Designing a nanobody against an Oscillospiraceae response regulator

The target was a response regulator from Oscillospiraceae, possibly just one domain of it: MMEKILYVEDDLSLIDGLQYTLENSGYSVDNARTVQQALTLFKSNLYHLLLLDVTLPDGSGFDICKF

The starting binder was a 126-residue nanobody: QVQLQESGGGLVQAGGSLRLSCAASGSISSDASMGWYRQAPGKEREFVAGISALGSTDYADSVKGRFTISRDNAKNTVYLQMNSLKPEDTAVYYCAVYDFRVIRGPRPFLLIEFYWGQGTQVTVSS

This is the structural model for those sequences.
């Protein structure tokens, strides 16, 4: 079973590098670029790890912790 | 590595009660929060209740006044007492243990580590 990571980051250049490295190490990585996208994915999947940028276009990464 | 063992699910008539338990084993932070989520067929998973290591609780609006979360820190066990059950409470209930920390630096970010139970079915018949 592949461990799932939700990476919440709006900067595309950062996303490509980290996601590539994690996927090559055998993780399943989903990316969300907004708080709203992150909540939708979190509600639909069982993630082992969340990596959240604190500052996002529609709020803060801390807003995701409430759920 | 953290392992979660859920128990207490089953079939119950509307108006009835169930008590769910979830024991965590392995290396967990003393500051970790514990909680319950549920997912009904064809619906998104939703938060049900959570409790911090210090005992602070939070509940979804749909279960306030009917469900009570508690924990035994010595046993690393979280409980969900479910009273006045309704057919719309039917779902698979998932135990979760989670902890977070702020990673400080020029670009601070939040790391949240989740551990999930396998789920226990709760079915409420009318």
């Amino acid at each position: 079973m592949m461990e799932k990571i939700l990476y919440v980051e709006d900067d595309l250049s950062l996303i490509d590098g980290l996601q590539y490295t994690l996927e090559n190490s055998g993780y399943s990585v989903d990316n969300a670029r907004t708080v709203q996208q992150a909540l939708t994915l979190f509600k639909s999947n069982l993630y082992h790890l969340l990596l959240l940028d604190v500052t996002l276009p529609d709020g803060s990464g801390f807003d995701i912790c409430k759920f | 590595q953290v392992q979660l063992q859920e128990s207490g699910g089953g079939l119950v008539q509307a108006g009835g009660s169930l008590r769910l338990s979830c024991a965590a084993s392995g290396s967990i932070s003393s500051d970790a929060s514990m909680g319950w989520y549920r997912q009904a067929p064809g619906k998104e998973r939703e938060f049900v209740a959570g409790i911090s290591a210090l005992g602070s609780t939070d509940y979804a609006d749909s279960v306030k006044g009917r469900f009570t979360i508690s924990r035994d820190n010595a046993k690393n066990t979280v409980y969900l007492q479910m009273n006045s059950l309704k057919p719309e409470d039917t779902a698979v209930y998932y135990c979760a243990v989670y902890d977070f920390r702020v990673i400080r630096g020029p670009r601070p970010f939040l790391l949240i580590e989740f551990y999930w139970g396998q789920g226990t079915q709760v079915t409420v018949s009318s």

In the starting model, the binder's CDR3 ran alongside a target strand, with Leu110, Ile112 and Phe114 making backbone hydrogen bonds to target Leu52, Leu50 and His48. Their side chains met a hydrophobic surface formed by target Phe42, Leu50, Leu52, Phe62 and Cys65. Binder Arg107 formed salt bridges with target Glu9 and Asp53, while framework residues Tyr37, Glu44, Arg45 and Trp116 gathered around target Phe42, Lys43 and Leu46.

Binding was never measured, and every structure and outcome here was computed. Each mutant was built from and compared with the best design so far, called the incumbent. Numbering runs sequentially along each chain and follows no antibody scheme.

1. The mutant with Arg107Ile and Pro108Ile was predicted to bind about as well as the starting design. Arg107 had paired with target Glu9 and Asp53 and rested against Leu14, while Pro108 had grazed target Asp53 and Val54. Isoleucine cannot form salt bridges, but the mutant could not be placed reliably, so the lack of a penalty went unexplained. The starting design remained the incumbent.

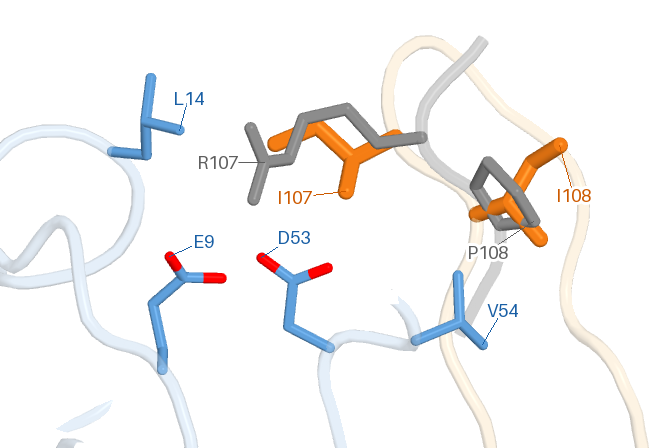
Arg107Ile and Pro108Ile, with old side chains in gray, new ones in orange, and target Glu9, Leu14, Asp53 and Val54 in blue. The close-ups each come from a single predicted structure, whose polar contacts are dashed; a bond that most other predictions lack is treated as absent in the text.

2. When Leu110Tyr, Leu111Thr and Tyr115Lys were introduced, predicted binding stayed about the same. Leu110 had contacted target Leu52 and Phe62, Leu111 target Leu49 and Leu51, and Tyr115 target His48. All three replacements were more polar, but an uncertain model left their contacts unknown. None was kept.

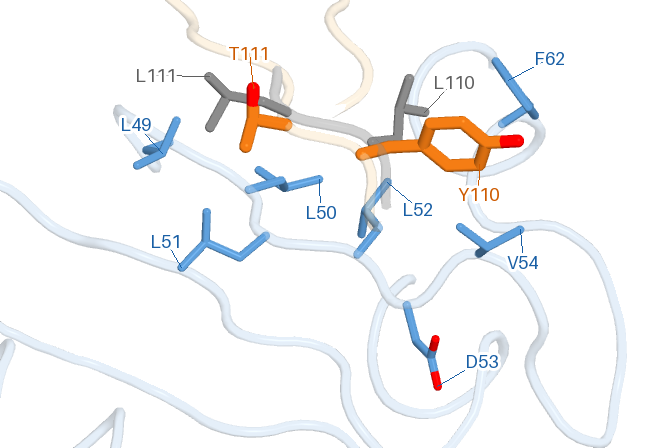
Leu110Tyr and Leu111Thr beside target Leu49 to Val54 and Phe62.

3. The consequence of Phe109Lys was stronger predicted binding. The phenylalanine had only skimmed target Leu52, Asp53 and Val54. The lysine formed salt bridges with target Glu9 and Asp53 and lay against Leu51 and Leu52, although binder Leu111 lost its contact with target Leu51. A positive charge on a long aliphatic stem probably suited this place, where acids bordered leucines. This mutant became the incumbent.

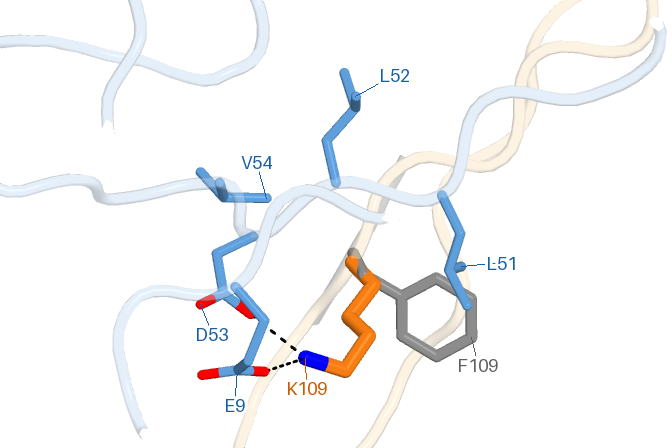
Phe109Lys with target Glu9, Leu51, Leu52, Asp53 and Val54.

4. Asp58Asn with Pro108Glu amounted to a neutral change in the prediction. In CDR2, Asp58 had lacked a steady partner, and the asparagine merely brushed target Lys66 and Phe67. Glu108 kept the backbone hydrogen bond that proline now made with target Val54 and added some packing there, apparently too little to matter. The incumbent stayed.

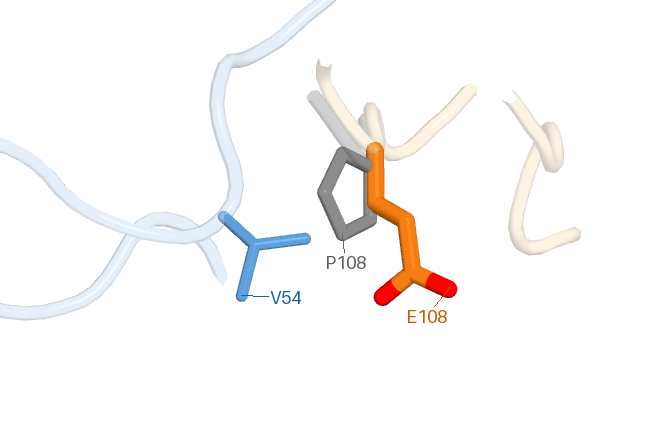
Pro108Glu beside target Val54.

5. The Tyr98Phe mutant underperformed the incumbent in predicted binding. Tyr98, in CDR3, had made only glancing contact with target Phe67, and the mutant gave no dependable structure. Since only a hydroxyl was removed, that group probably mattered, though the contacts did not show how. Tyrosine was retained.

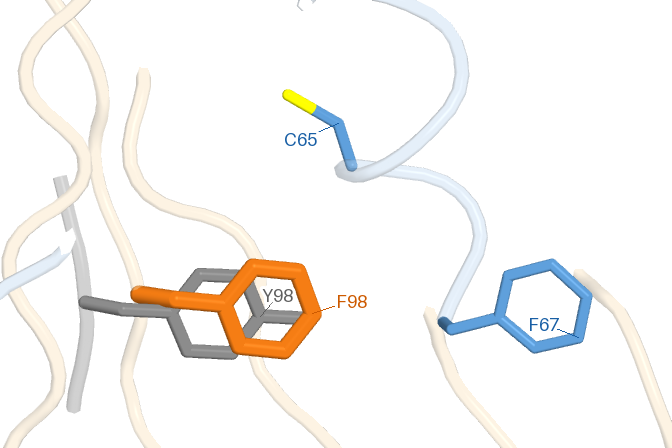
Tyr98Phe near target Cys65 and Phe67.

6. With Leu111Tyr in the binder, binding was predicted to weaken. Leu111 had rested on target Leu49, midway along the paired strands. A large aromatic ring may have fitted poorly there, although the mutant's position was too uncertain to confirm this. The substitution was dropped.

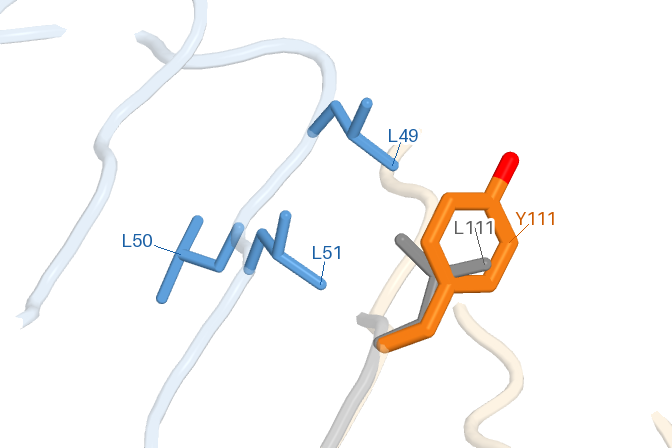
Leu111Tyr alongside target Leu49, Leu50 and Leu51.

7. Gly35Pro resulted in stronger predicted binding. Neither residue at this CDR1 position touched the target steadily, but new contacts appeared elsewhere: binder Phe100 met target Phe62, and binder Pro108 and Leu110 met target Val54. Proline restricts a backbone that glycine leaves flexible, so it may have helped indirectly by steadying the support for CDR3. It joined Lys109 in the new incumbent.

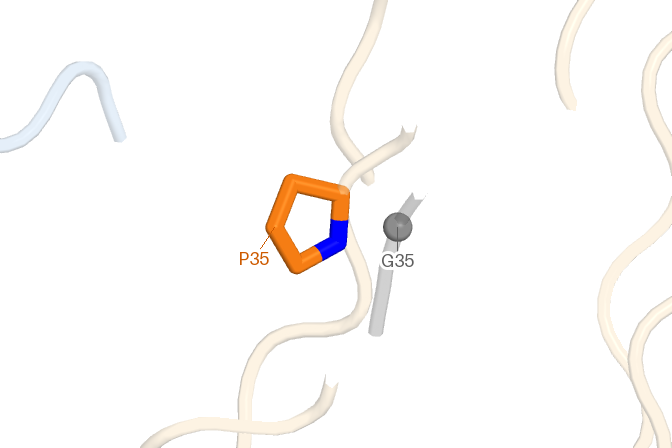
Gly35Pro, with no target residue near enough to be drawn.

8. Ile112Asn was, by prediction, a large setback. Ile112 had made a backbone hydrogen bond with target Leu50 and set its side chain against Leu50 and Cys65. Placing an amide on that nonpolar surface may have been costly in this version of the binder, but there was no trustworthy model of the mutant to inspect. It was rejected.

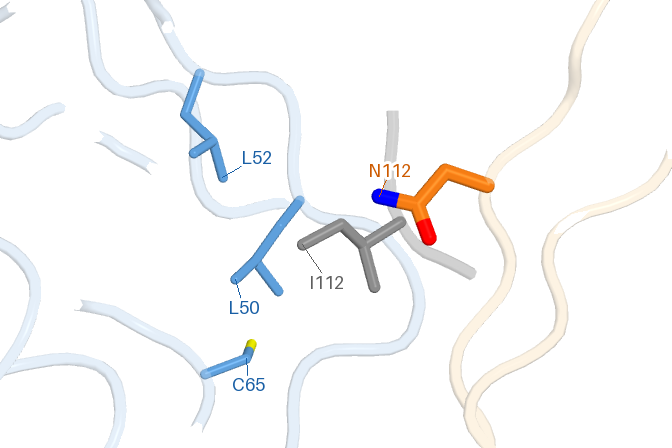
Ile112Asn laid onto the incumbent's pose, with target Leu50, Leu52 and Cys65.

9. The mutant combining Asp58Asn, Ile112Asn and Glu113Thr fell far below the incumbent in predicted binding. Asp58 had grazed target Phe67, Ile112 had engaged target Leu50 and Cys65, and Glu113 had leaned on target Leu49. The new contacts could not be established. Ile112Asn alone had caused a comparable drop, so this result said little about its companions. All three were discarded.

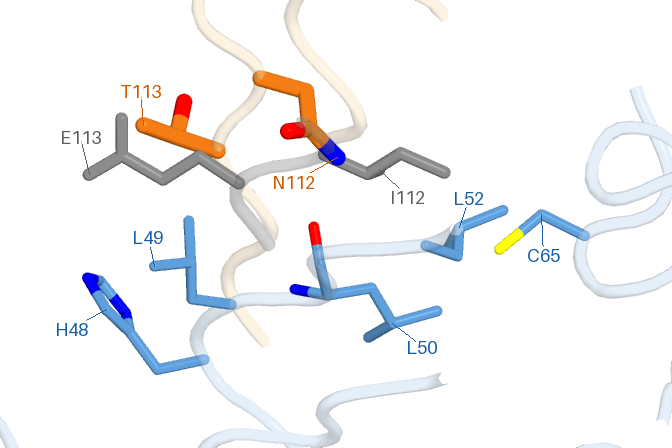
Ile112Asn and Glu113Thr superimposed on the incumbent's pose, with target His48, Leu49, Leu50, Leu52 and Cys65.

10. When Pro108Glu was introduced alone, binding was expected to stay about the same. Both proline and glutamate lay against target Val54 and shared a backbone hydrogen bond with it. An interaction made largely through the main chain plausibly tolerated either side chain. The incumbent kept its proline.

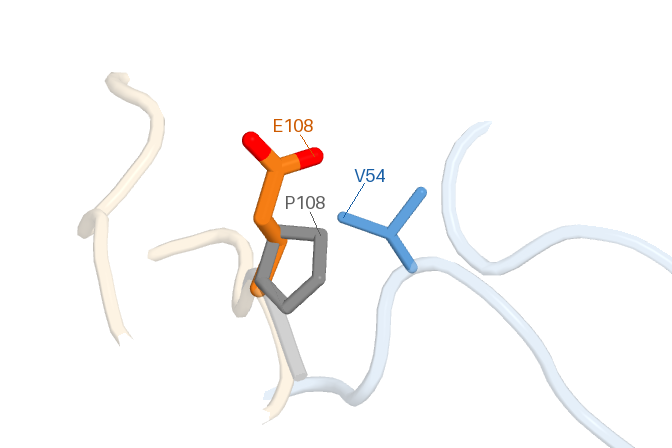
Pro108Glu next to target Val54.

11. The joint consequence of Tyr98Arg, Arg107Gly and Pro108Gly was weaker predicted binding. Tyr98 by now touched target Phe67 and hydrogen-bonded to the backbone of Lys66, and arginine extended that bonding to target Cys65 and Phe67. However, Gly107 gave up salt bridges with target Glu9, Asp10, Asp11 and Asp53, Gly108 retained only the backbone bond to target Val54, and binder Ser33 lost target Phe67. The missing salt bridges were a plausible cause, though their effect was not isolated. The incumbent stood.

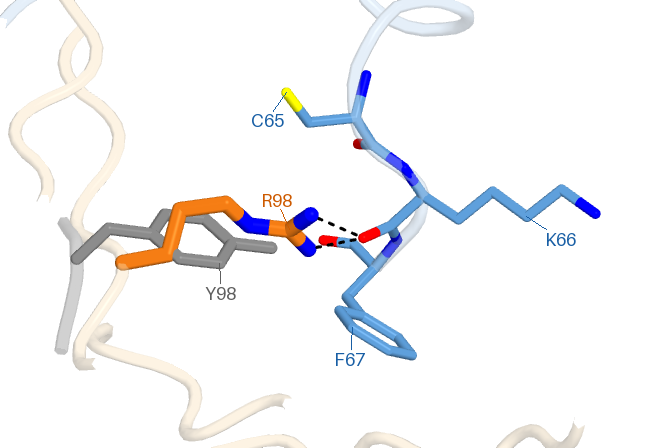
Tyr98Arg with target Cys65, Lys66 and Phe67.

12. Phe100Glu, Pro108Glu and Ile112Asn added up to a predicted improvement. Each new residue preserved its predecessor's contacts: Glu100 with target Phe62, Glu108 with target Val54, and Asn112 with target Leu50 and Cys65. Binder Tyr94 and Val102 gained contacts with target Leu46 and Phe62 respectively, while binder Tyr37 lost target Phe42. Alone, Pro108Glu had been neutral and Ile112Asn very damaging, so the effect of asparagine evidently depended on its neighbors. The loop may have settled differently, but no single substitution could be credited. All three entered the incumbent.

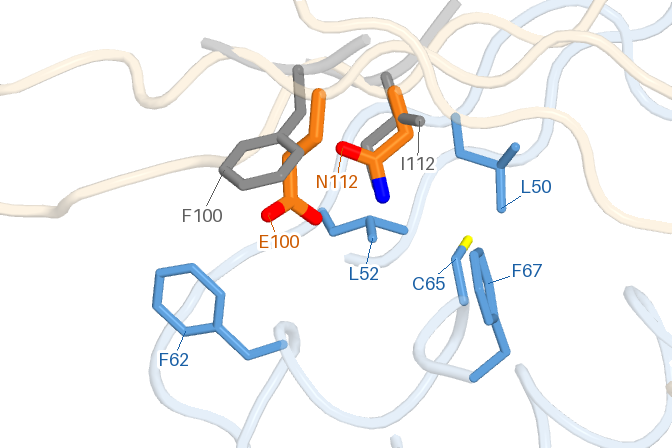
Ile112Asn and Phe100Glu with target Leu50, Leu52, Phe62, Cys65 and Phe67.

13. The mutant carrying Tyr98Asp, Glu113Arg and Tyr115Val was predicted to bind far more weakly than the incumbent. Tyr98 had covered target Cys65 and Phe67, Glu113 target His48 and Leu49, and Tyr115 target His48. Removing two aromatic rings and reversing a charge could have disturbed any of these contacts, and without a reliable structure the cause stayed open. The mutant was set aside.

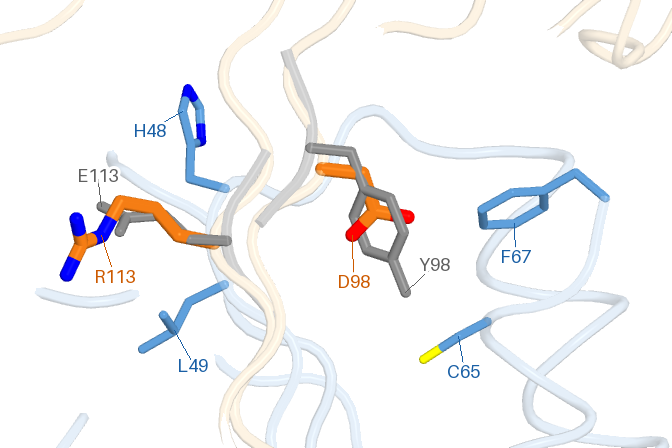
Glu113Arg and Tyr98Asp with target His48, Leu49, Cys65 and Phe67.

14. When Leu110Tyr was introduced by itself, predicted binding weakened greatly. Tyrosine kept leucine's backbone bond to target Leu52 and its contacts with Leu52, Val54, Gly61 and Phe62. Elsewhere, binder Ser33, Tyr94 and Val102 lost target Phe67, Leu46 and Phe62 respectively, while binder Tyr37 and Phe114 gained contacts. The larger ring may have shifted the binder's seating. Mutant 2 had carried it without a net penalty, so its cost probably depended on the surrounding sequence. Leucine stayed.

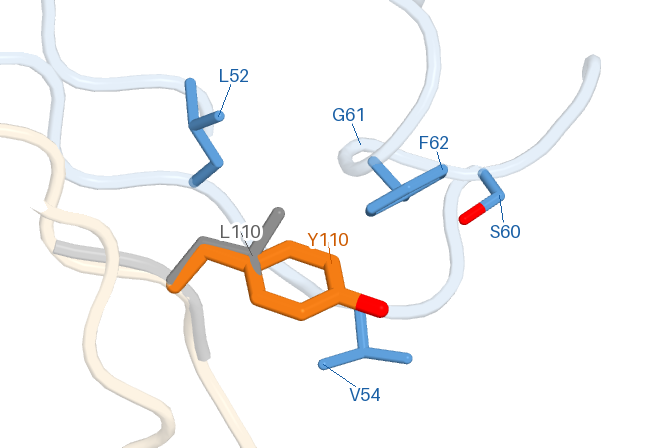
Leu110Tyr among target Leu52, Val54, Ser60, Gly61 and Phe62.

15. Glu100Asp led to much weaker predicted binding. Glu100 had reached target Phe62, whereas aspartate, with the same charge and one methylene fewer, found no steady partner. Binder Tyr94, Tyr98 and Val102 also lost contacts, despite gains at Tyr37 and Phe114. Because both phenylalanine and glutamate had reached the target from position 100, length seemed more important than charge. Glutamate was retained.

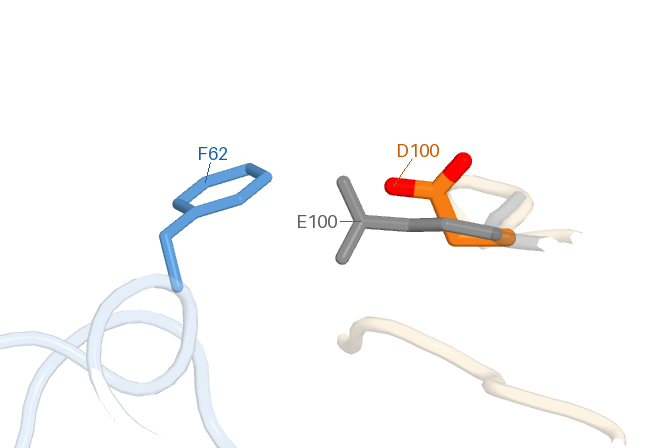
Glu100Asp near target Phe62.

16. Taken together, Leu111Val and Glu113Thr were a predicted improvement. Leu111 had touched target Leu49, but valine met target Leu51 instead, and binder Lys109 gave up its own contact there. Thr113 only skimmed target His48 and Leu49, against which glutamate had rested. The contacts alone did not explain the gain. Both new residues are beta-branched and favor an extended backbone, which may have stabilized the strand pairing. Both were carried into the incumbent.

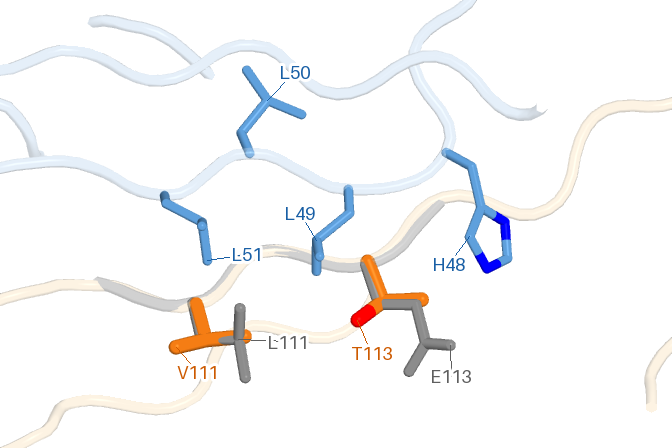
Leu111Val and Glu113Thr along target His48, Leu49, Leu50 and Leu51.

17. The mutant with Ser33Asn and Phe114Leu trailed the incumbent by a wide margin in predicted binding. Phe114 had spanned target Phe42, Leu50 and Cys65. Leucine kept the backbone pairing with target His48 but left that hydrophobic cluster for Leu46 and His48. In CDR1, Asn33 exchanged serine's contact with target Phe67 for one with Lys66 and hydrogen bonds to the backbone of Cys65 and Lys66. Binder Pro35, Glu44 and Arg45 lost interactions as Tyr37 and Tyr98 gained others. Loss of the ring probably contributed, though neither substitution was tested alone. Neither was kept.

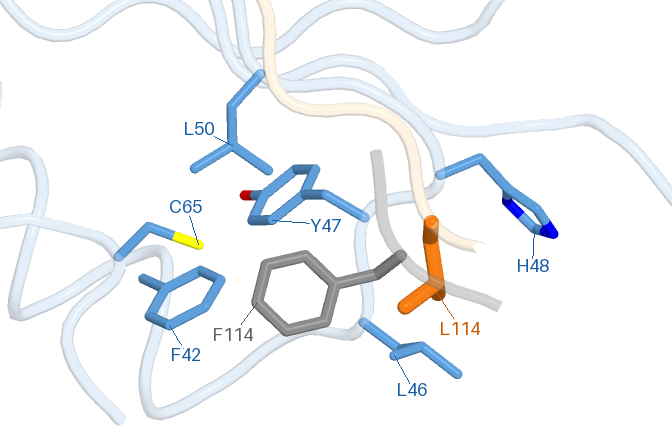
Phe114Leu with target Phe42, Leu46, Tyr47, His48, Leu50 and Cys65.

18. With Asp58Ile and Lys109Leu introduced, binding was predicted to weaken sharply. Ile58 touched target Phe67, as aspartate had. Leu109 lay against target Leu52 but could not replace lysine's salt bridges with target Glu9 and Asp53. Binder Pro35 and Asn112 also lost packing, while Trp116 gained some. The lost charge was the likeliest cause, in agreement with mutant 3. The incumbent was unchanged.

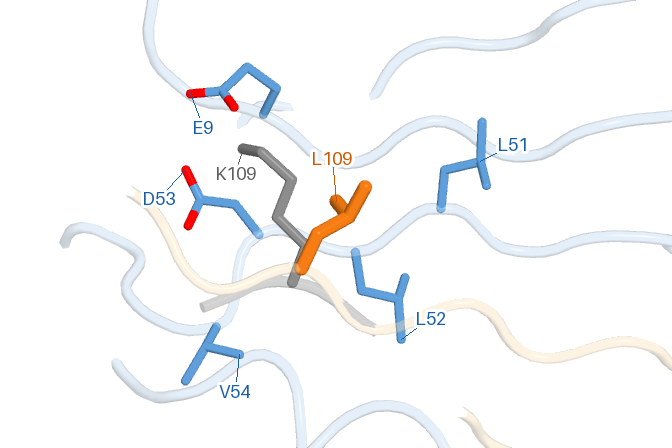
Lys109Leu with target Glu9, Leu51, Leu52, Asp53 and Val54.

The best design overall was mutant 16, which was predicted to bind far better than the start and had a confidently modelled interface. It carried Gly35Pro, Phe100Glu, Pro108Glu, Phe109Lys, Leu111Val, Ile112Asn and Glu113Thr.

Its sequence was: QVQLQESGGGLVQAGGSLRLSCAASGSISSDASMPWYRQAPGKEREFVAGISALGSTDYADSVKGRFTISRDNAKNTVYLQMNSLKPEDTAVYYCAVYDERVIRGPREKLVNTFYWGQGTQVTVSS

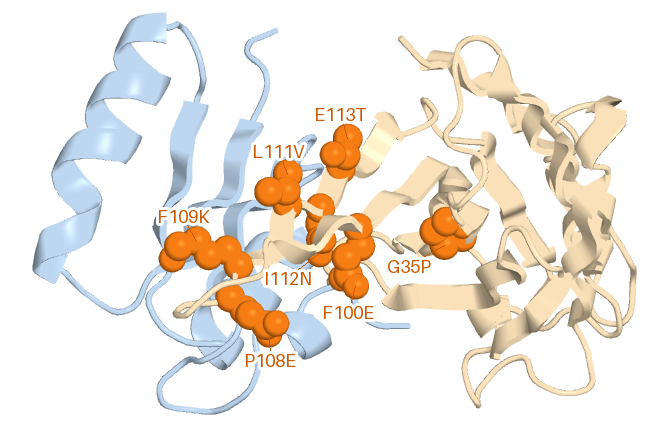
The whole final complex, with the target in pale blue, the binder in pale orange, and side chains that differ from the start as orange spheres.

The predictions favored a binder whose CDR3 paired with the target's strand, through backbone bonds from positions 108, 110, 112 and 114 to target Val54, Leu52, Leu50 and His48. They favored positive charge facing target Glu9 and Asp53, most clearly from Lys109 and less certainly from Arg107. The hydrophobic surface was best served by binder Leu110, Phe114 and Tyr98, with a side chain at 100 long enough to reach target Phe62. Proline at 35 and the beta-branched pair at 111 and 113 also helped, perhaps by shaping the backbone, while framework Arg45 and Trp116 held the region around target Leu46 and were never varied.

In the binder, the predictions argued against an uncharged hydrophobic residue at 109, tyrosine at 110 or 111, aspartate at 100, replacing Tyr98 and, probably, shrinking Phe114. Position 108 accepted proline or glutamate, but asparagine at 112 was tolerated only in the company of Glu100 and Glu108.